# Antibody recognition of a Microbacteriaceae N-acetyltransferase domain-containing protein

A proline, set in a loop among polar, acidic and aromatic side chains, marks the site studied on the target, an N-acetyltransferase domain-containing protein from Microbacteriaceae. The binder was an antibody Fv. All structures and binding outcomes described here were computed predictions, not measurements.

Target sequence: MLSAAGDLPSGTSDWYRSAKPPHLDLVAWNDGAIEGVVTGTFGFDYRDNPSFDSLELPTGPHAFLTRIYVTPTARRRGVGLDLLEAFADEALARRCAYVAGVVDQSSRHEEREKFFTNTGFVISDDHMIGARATEIIERITQLRR

Starting design: VH: QVQLTESGPGLVAPSQSLSITCTVSGFKDGLRKIHWVRQPPGKGLEWLVVILKSDKTYYNSALKSRLSISKDNSKSQVFLKMNSLQTDDTAMYYCARQDYTYYWGQGTTLTVSS VL: DIELTQSPATLSVTPGDSVSLSCRASQSIQPYLHWYQQKSHESPRLLIKYAFILISGIPSRFSGSGSGTDFTLSINSVETEDFGMYFCQQVNRYPLTFGGGTKLEIK

In silico complex, binder last:
């Protein structure tokens, strides 16, 4: 189950809610427990950003994926794909054709990089990630078949 | 095994021009993004210019009228030119190759003095 | 151009202390800020990219935080090898700019 920040069960929404546009928090919820979260922002244009100067980005606005997290017990059950798809759908609804982000080099970075490359993201030399929102959705559809 | 080496004239008179070369070795994927950065003695870092793999260039706003950058991919070299040198252009000049991290040369000193 | 202001200019500490170095931008640059270390007579070394991503090979006692205009480099339990200069650099928009630096020195 996925909910917008304003639709979350009492208490959980207070921690993850961004009250100010352009922010979005989505929580995957099942049987009274949070299984994952995706957060990000919308409305920026990265075409002039040095981290994307070697890529050809579409006209803004663009989305930025700040965080996607799935609890260990919920991994491998498609929760991450559900969260990413919901974020990409919201990006399209907000006219953000491109989803940008950055990959953390922490102890689980290889799993995160593979998750992103499997869902249509390119990883830049500066460890930025990016994909067209429609490509993300198409790749997730292929992965679920 | 990877290395960047700057080479330049060392000492130059005011009003003359600077030409320094960055030679890049030990990388299989060529030059990529190359930056020039300078550091006056005892002072901070000042970004000068970048040349992208695509040959696009971006310059320090205050120095743009005096700077140019070019490269020779076959020799793995990047060239910095600066015109109308003044004494406050005295600095250590570094080139840096942008990758996952930044690979820096050891720098070459330019002294501008009459 | 985006101006970066680093503070303090000099920070004197004893090995084992924990410290925080500040970098403030003249406009929002989140998260497009890098932190560099420069020891005496050496080239700069990238420590942290994009405000919080620790570069491979850099000790875990280094961390970055902040967003928008205010950024912090933290060093938990300073070691003798950590003394030197620290610079922030914004990479949000060309021209790229550095802060003025913070000198970390032994007390």
């Amino acid at each position: 189950m996925l909910s917008a920040a304003g639709d979350l069960p009492s208490g959980t929404s207070d921690w993850y809610r961004s009250a100010k546009p352009p922010h979005l928090d989505l929580v995957a919820w099942n049987d009274g427990a949070i299984e994952g979260v995706v957060t990000g922002t919308f409305g920026f244009d990265y075409r002039d950003n040095p981290s994307f100067d070697s890529l050809e980005l579409p006209t803004g606005p663009h989305a930025f994926l700040t965080r996607i997290y799935v609890t260990p017990t919920a991994r491998r059950r498609g929760v991450g794909l559900d969260l990413l798809e919901a974020f990409a759908d919201e990006a399209l609804a907000r006219r953000c054709a491109y989803v940008a982000g950055v990959v953390d080099q922490s102890s689980r970075h290889e799993e995160r990089e593979k998750f992103f490359t499997n869902t249509g993201f390119v990883i830049s030399d500066d460890h930025m990630i990016g994909a067209r929102a429609t490509e993300i959705i198409e790749r997730i559809t292929q992965l679920r078949r | 095994q990877v290395q960047l080496t700057e080479s330049g004239p060392g000492l130059v008179a005011p009003s003359q021009s600077l030409s320094i070369t960055c030679t890049v070795s030990g990388f299989k994927d060529g030059l990529r993004k190359i930056h020039w950065v300078r550091q006056p003695p005892g002072k901070g870092l000042e970004w000068l210019v970048v040349i992208l793999k695509s040959d696009k260039t971006y310059y320090n706003s205050a120095l743009k009228s005096r700077l140019s950058i070019s490269k020779d991919n076959s020799k793995s070299q990047v060239f910095l030119k600066m015109n109308s040198l003044q004494t406050d252009d005295t600095a250590m000049y570094y080139c840096a190759r942008q990758d996952y991290t930044y690979y820096w040369g050891q720098g070459t000193t330019l002294t501008v003095s009459s | 151009d985006i101006e970066l202001t680093q503070s303090p200019a000099t920070l004197s500490v004893t090995p084992g202390d924990s410290v925080s170095l500040s970098c403030r931008a003249s406009q929002s640059i989140q998260p497009y800020l890098h932190w560099y270390q420069q020891k005496s007579h050496e080239s700069p070394r990238l420590l942290i990219k994009y405000a919080f991503i620790l570069i491979s090979g850099i000790p875990s006692r280094f961390s970055g935080s902040g967003s928008g205009t205010d950024f912090t480099l933290s060093i938990n339990s300073v070691e003798t090898e950590d003394f030197g200069m620290y610079f922030c650099q914004q990479v949000n928009r060309y021209p790229l700019t550095f802060g003025g630096g913070t000198k970390l020195e032994i007390k």

Numbering is sequential along each chain. The prefixes H: and L: mark the antibody's heavy and light chains, and target residues have no prefix. Each step began from the best design so far and was compared with it.

Step 1. H:D99N + L:Y32F was predicted to boost binding greatly and was carried forward. In CDR-L1, L:Tyr32 had rested against Tyr46 and Asn49; L:Phe32 also reached Ser51, Phe52, Phe64 and Met128. Shedding the hydroxyl may have let the ring settle into this largely nonpolar patch. Position H:99 in CDR-H3 stayed peripheral, although the mutations' effects were not separated.

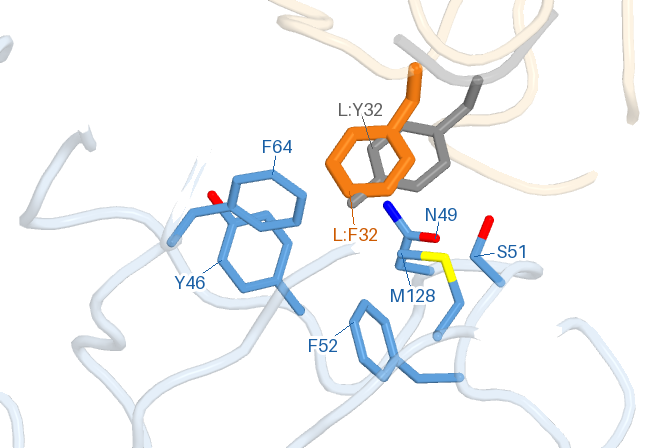
L:Y32F, with the old side chain gray, the new one orange, and target residues including Tyr46, Phe52 and Phe64 blue. Each close-up shows one of several predicted models, with close polar atoms joined by dashes; the text counts only contacts that most of the models share.

Step 2. H:K33R + L:R93N was predicted to diminish binding and was discarded. In CDR-H1, H:Arg33 preserved the lysine's salt bridges to Asp53 and Asp126 but lost its hydrogen bond to the Pro50 backbone. Since position L:93 in CDR-L3 only grazed the target, the heavy-chain mutation seemed the likelier cause.

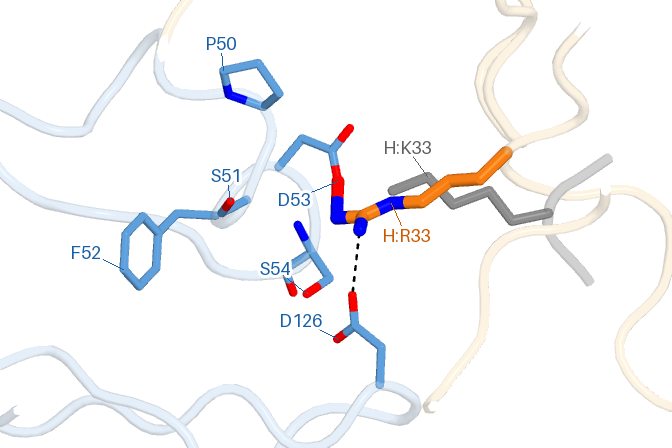
H:K33R beside target Pro50, Asp53 and Asp126.

Step 3. L:L33V left predicted binding essentially unchanged and was not kept. Neither leucine nor valine at this CDR-L1 position made lasting contact with the target.

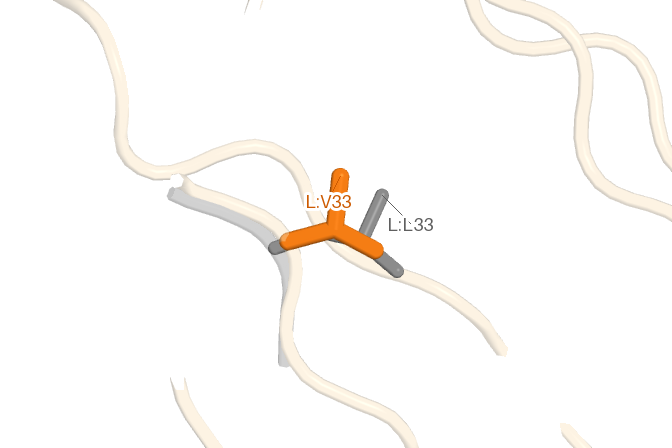
L:L33V, with no target residue near enough to be drawn.

Step 4. L:Y50F + L:R93V made little difference to predicted binding and was set aside. In CDR-L2, L:Phe50 gave up the tyrosine's hydrogen bond to Ser51 but still lay against Ser51, Val102 and Met128, suggesting that the hydroxyl was dispensable here. L:Val93 merely brushed Pro50.

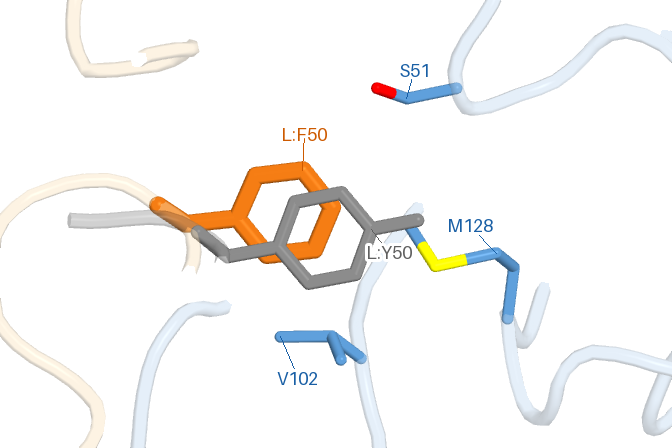
L:Y50F among target Ser51, Val102 and Met128.

Step 5. H:K33R + H:K56S + L:V91S diminished predicted binding and was rejected. H:Arg33 again kept the salt bridges without the bond to Pro50, perhaps because its broad guanidinium group fitted less well than lysine's compact amine. In CDR-L3, L:Ser91 replaced valine's glancing contacts with hydrogen bonding to Ser51, while L:Tyr50 lost its own bond there. Position H:56 in CDR-H2 remained unengaged.

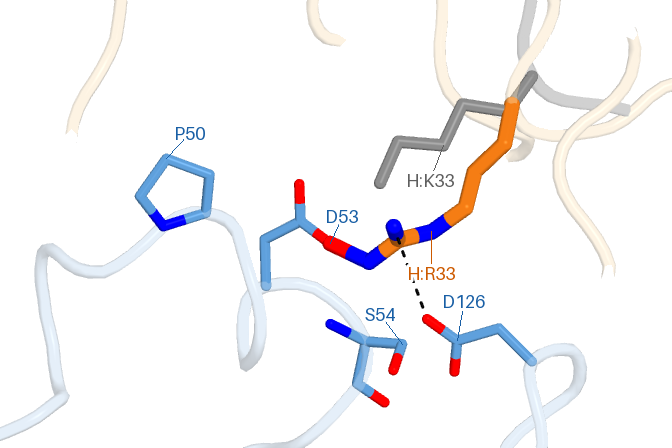
H:K33R with target Pro50, Asp53, Ser54 and Asp126.

Step 6. L:Q30R + L:F32Y was predicted to diminish binding sharply and was dropped. The complex could not be modelled reliably, so no new contacts could be interpreted. Restoring the hydroxyl at L:32 was a plausible cause given step 1, but arginine at L:30, where glutamine had skimmed His23 and Tyr46, may have contributed.

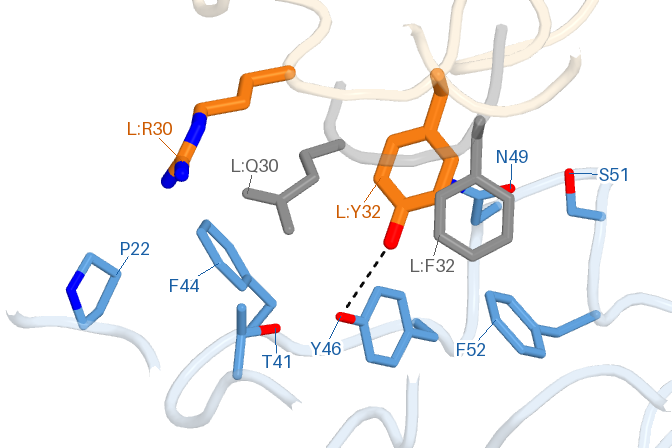
L:Q30R + L:F32Y with target Phe44, Tyr46, Asn49 and Phe52.

Step 7. With L:F32W + L:N92D, predicted binding diminished greatly, and the pair was abandoned. L:Trp32 retained the phenylalanine's partners except Met128. In CDR-L3, L:Asp92 lost the asparagine's backbone and side-chain hydrogen bonds to Asn49 and brought negative charge near Asp48. Either the bulkier ring or the acid could have been responsible.

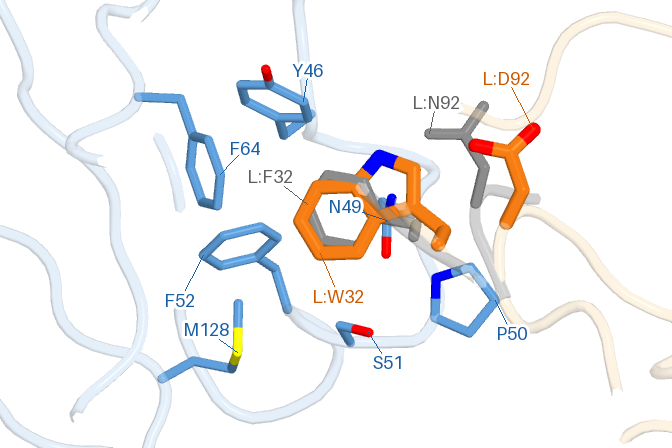
L:F32W + L:N92D near target Tyr46, Asn49, Pro50 and Phe64.

Step 8. L:F32G was predicted to diminish binding, so phenylalanine stayed. Glycine, lacking a side chain, preserved none of the ring's packing against Tyr46, Phe64 and their neighbours. Made alone, this mutation gave direct support for the importance of L:Phe32.

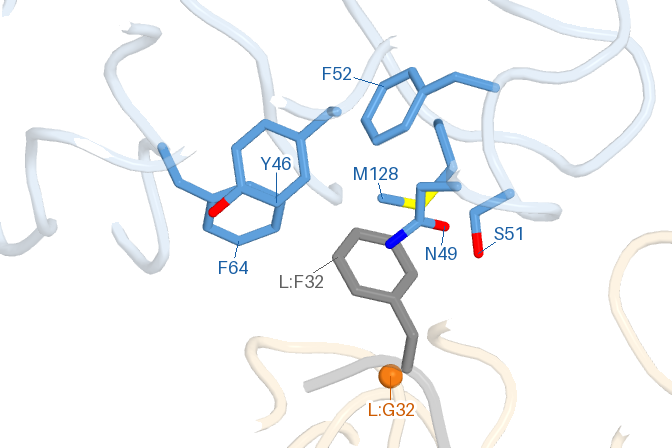
L:F32G facing target Tyr46, Phe52, Phe64 and Met128.

Step 9. H:K33T diminished computed binding and was not adopted. Short, neutral threonine made neither the salt bridges to Asp53 and Asp126 nor the hydrogen bond to Pro50. Together with the arginine variants, this suggested that the site favored both lysine's charge and its shape.

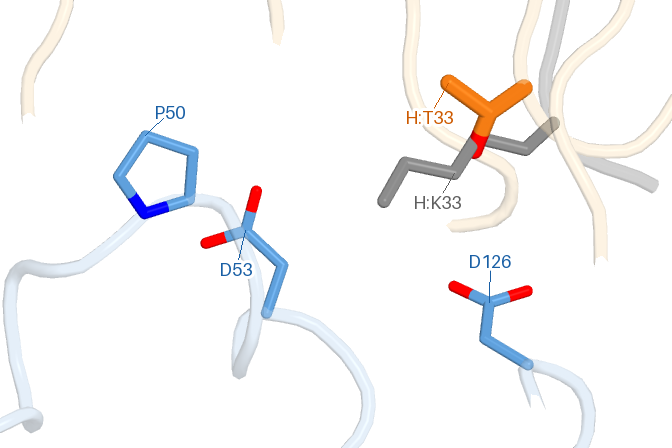
H:K33T near target Pro50, Asp53 and Asp126.

Step 10. H:Y100W + L:I53F + L:R93K was predicted to boost binding and became the best design so far. In CDR-H3, H:Tyr100 had leaned on His127, whereas the broader H:Trp100 also covered Val102, Val103, Asp104 and Gln105. In CDR-L2, L:Phe53 added Asp104 to isoleucine's contact with Val102. L:Lys93 stayed marginal, and H:Arg32 gained a salt bridge to Asp126. Wider aromatic packing probably helped, though no single mutation could be credited.

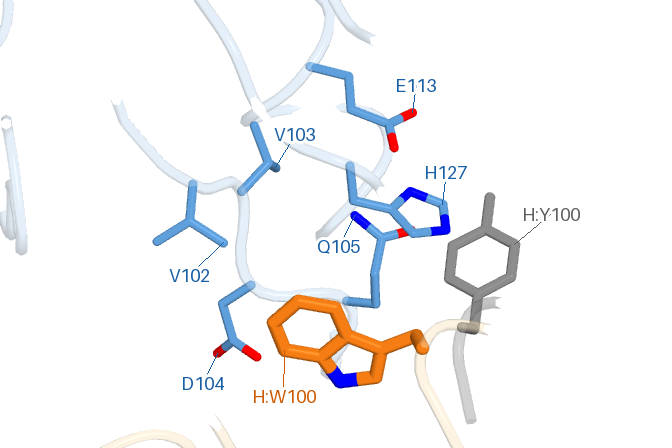
H:Y100W alongside target Val102 through Gln105 and His127.

Step 11. Predicted binding held steady under L:Q30Y + L:N92H, which was not retained. In CDR-L1, L:Tyr30 exchanged a hydrogen bond to His23 for packing against it. L:His92 lost the side-chain bond to Asn49 but kept the backbone one, which may have mattered more.

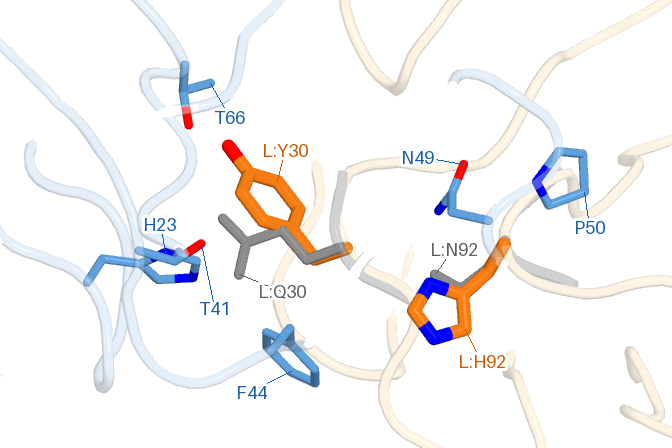
L:Q30Y + L:N92H with target His23, Phe44, Asn49 and Pro50.

Step 12. L:V91D boosted predicted binding and was carried forward. Valine had only skirted Asn49, Pro50 and Ser51, whereas aspartate formed a hydrogen bond to Ser51. H:Lys33 and L:Tyr94 also gained packing against Asp53, and L:Ser28 against Phe44. A hydrogen-bond acceptor apparently suited this polar loop; any similar benefit from serine in step 5 may have been masked by the accompanying mutations.

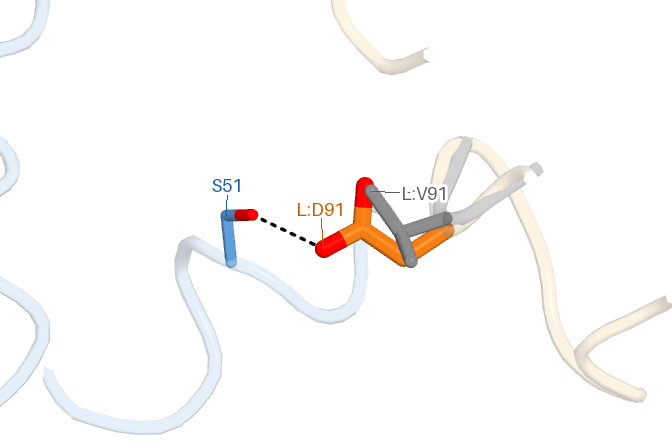
L:V91D next to target Ser51.

Step 13. L:K93N had no appreciable effect on predicted binding, and lysine remained. Both side chains only brushed Pro50. This tolerance strengthened the inference that H:K33R had caused the decline in step 2.

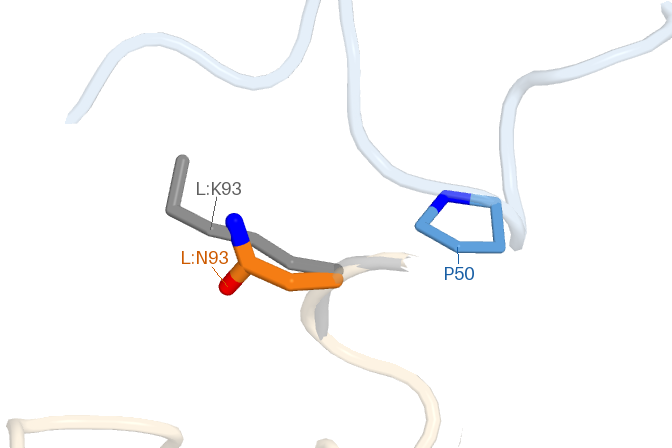
L:K93N beside target Pro50.

Step 14. L:N92S was predicted to leave binding about the same and was not taken up. Like histidine, serine kept the backbone hydrogen bond to Asn49 without asparagine's side-chain bond, which therefore appeared expendable.

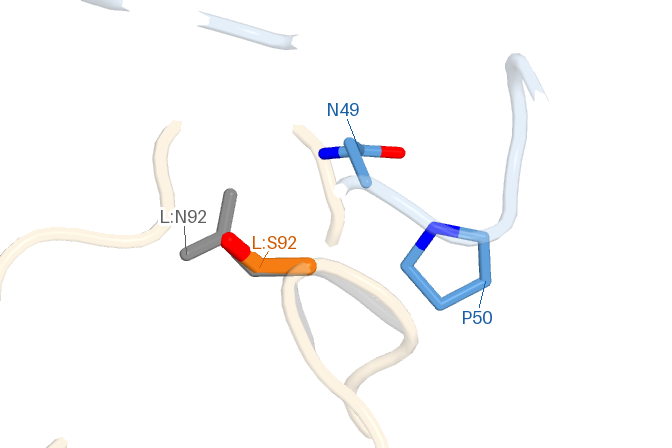
L:N92S near target Asn49 and Pro50.

Step 15. H:R32T + L:P31S + L:Y50F was predicted to diminish binding and was discarded. H:Thr32 in CDR-H1 lost the salt bridge to Asp126, L:Ser31 in CDR-L1 lost proline's packing against Phe64, and L:Phe50 lost the hydrogen bond to Ser51. Because L:Y50F had been tolerated in step 4, the other mutations seemed more likely to be responsible.

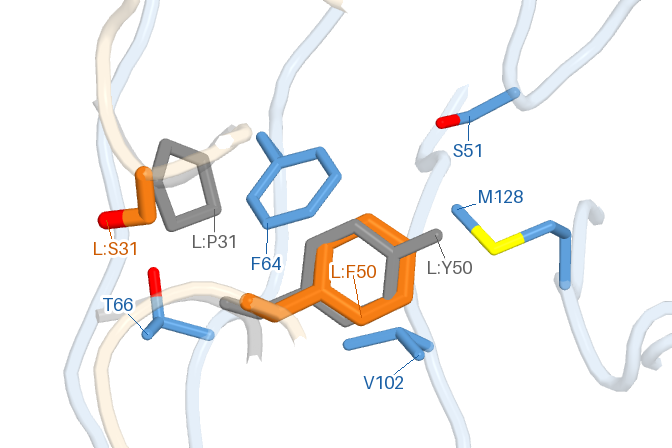
L:P31S + L:Y50F with target Ser51, Phe64, Val102 and Met128.

Step 16. L:F53H + L:N92R sharply diminished modelled binding and was rejected. L:His53 traded packing against Arg67 and Val102 for hydrogen bonds to Asp104 and the Thr66 backbone. L:Arg92 kept the backbone bond to Asn49, reached Asp45 and Tyr46, and formed a salt bridge with Asp48. Meanwhile, H:Lys33 and L:Tyr94 lost packing against Asp53, and L:Leu96 against Pro50. The new polar contacts may have come at the expense of a close fit.

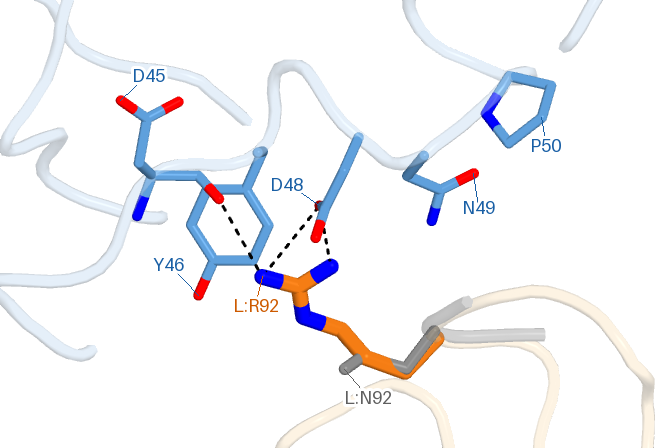
L:N92R among target Asp45, Tyr46, Asp48 and Asn49.

Step 17. H:W100S was predicted to diminish binding greatly, so tryptophan was kept. Serine still touched His127 but left Val102 through Gln105 without the ring's cover, and contacts with Ser51 and Asp53 were lost elsewhere. This stretch appeared to need a large, flat partner.

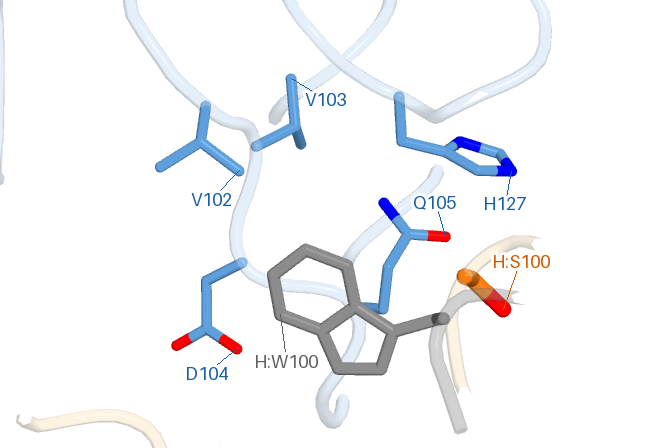
H:W100S opposite target Val102 through Gln105 and His127.

The best design overall emerged from step 12 and carried H:D99N + H:Y100W + L:Y32F + L:I53F + L:V91D + L:R93K. It was predicted to bind far better than the starting design, with a confidently modelled interface.

Final design: VH: QVQLTESGPGLVAPSQSLSITCTVSGFKDGLRKIHWVRQPPGKGLEWLVVILKSDKTYYNSALKSRLSISKDNSKSQVFLKMNSLQTDDTAMYYCARQNWTYYWGQGTTLTVSS VL: DIELTQSPATLSVTPGDSVSLSCRASQSIQPFLHWYQQKSHESPRLLIKYAFFLISGIPSRFSGSGSGTDFTLSINSVETEDFGMYFCQQDNKYPLTFGGGTKLEIK

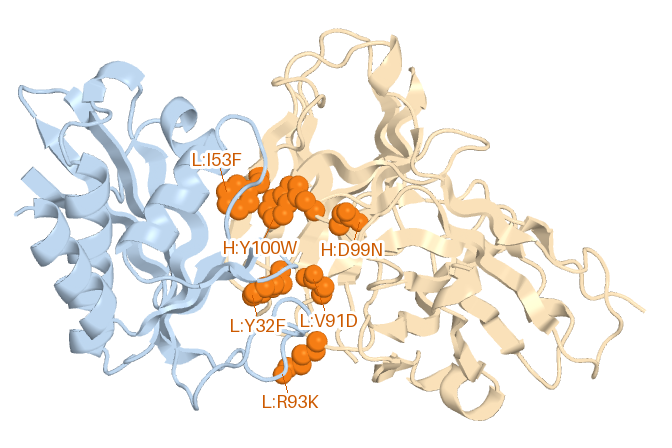
The final complex, with the target pale blue, the binder pale orange, and side chains differing from the start as orange spheres.

The predictions favored an interface carried by phenylalanine at L:32 against Tyr46 and Phe64, tryptophan at H:100 across Val102 through Gln105, lysine at H:33 linking Pro50, Asp53 and Asp126, and aspartate at L:91 bonded to Ser51. H:Arg32, L:Pro31 and L:Phe53 also seemed worth preserving, although they were tested only in combinations. Position L:93 was permissive, and L:92 accepted serine or histidine with its backbone bond to Asn49 intact. The clearest changes to avoid were small side chains at L:32, H:33 and H:100. Combined mutations also argued, less directly, against tyrosine or tryptophan at L:32, arginine at H:33, charged residues at L:92, and polar contacts gained at the cost of existing packing.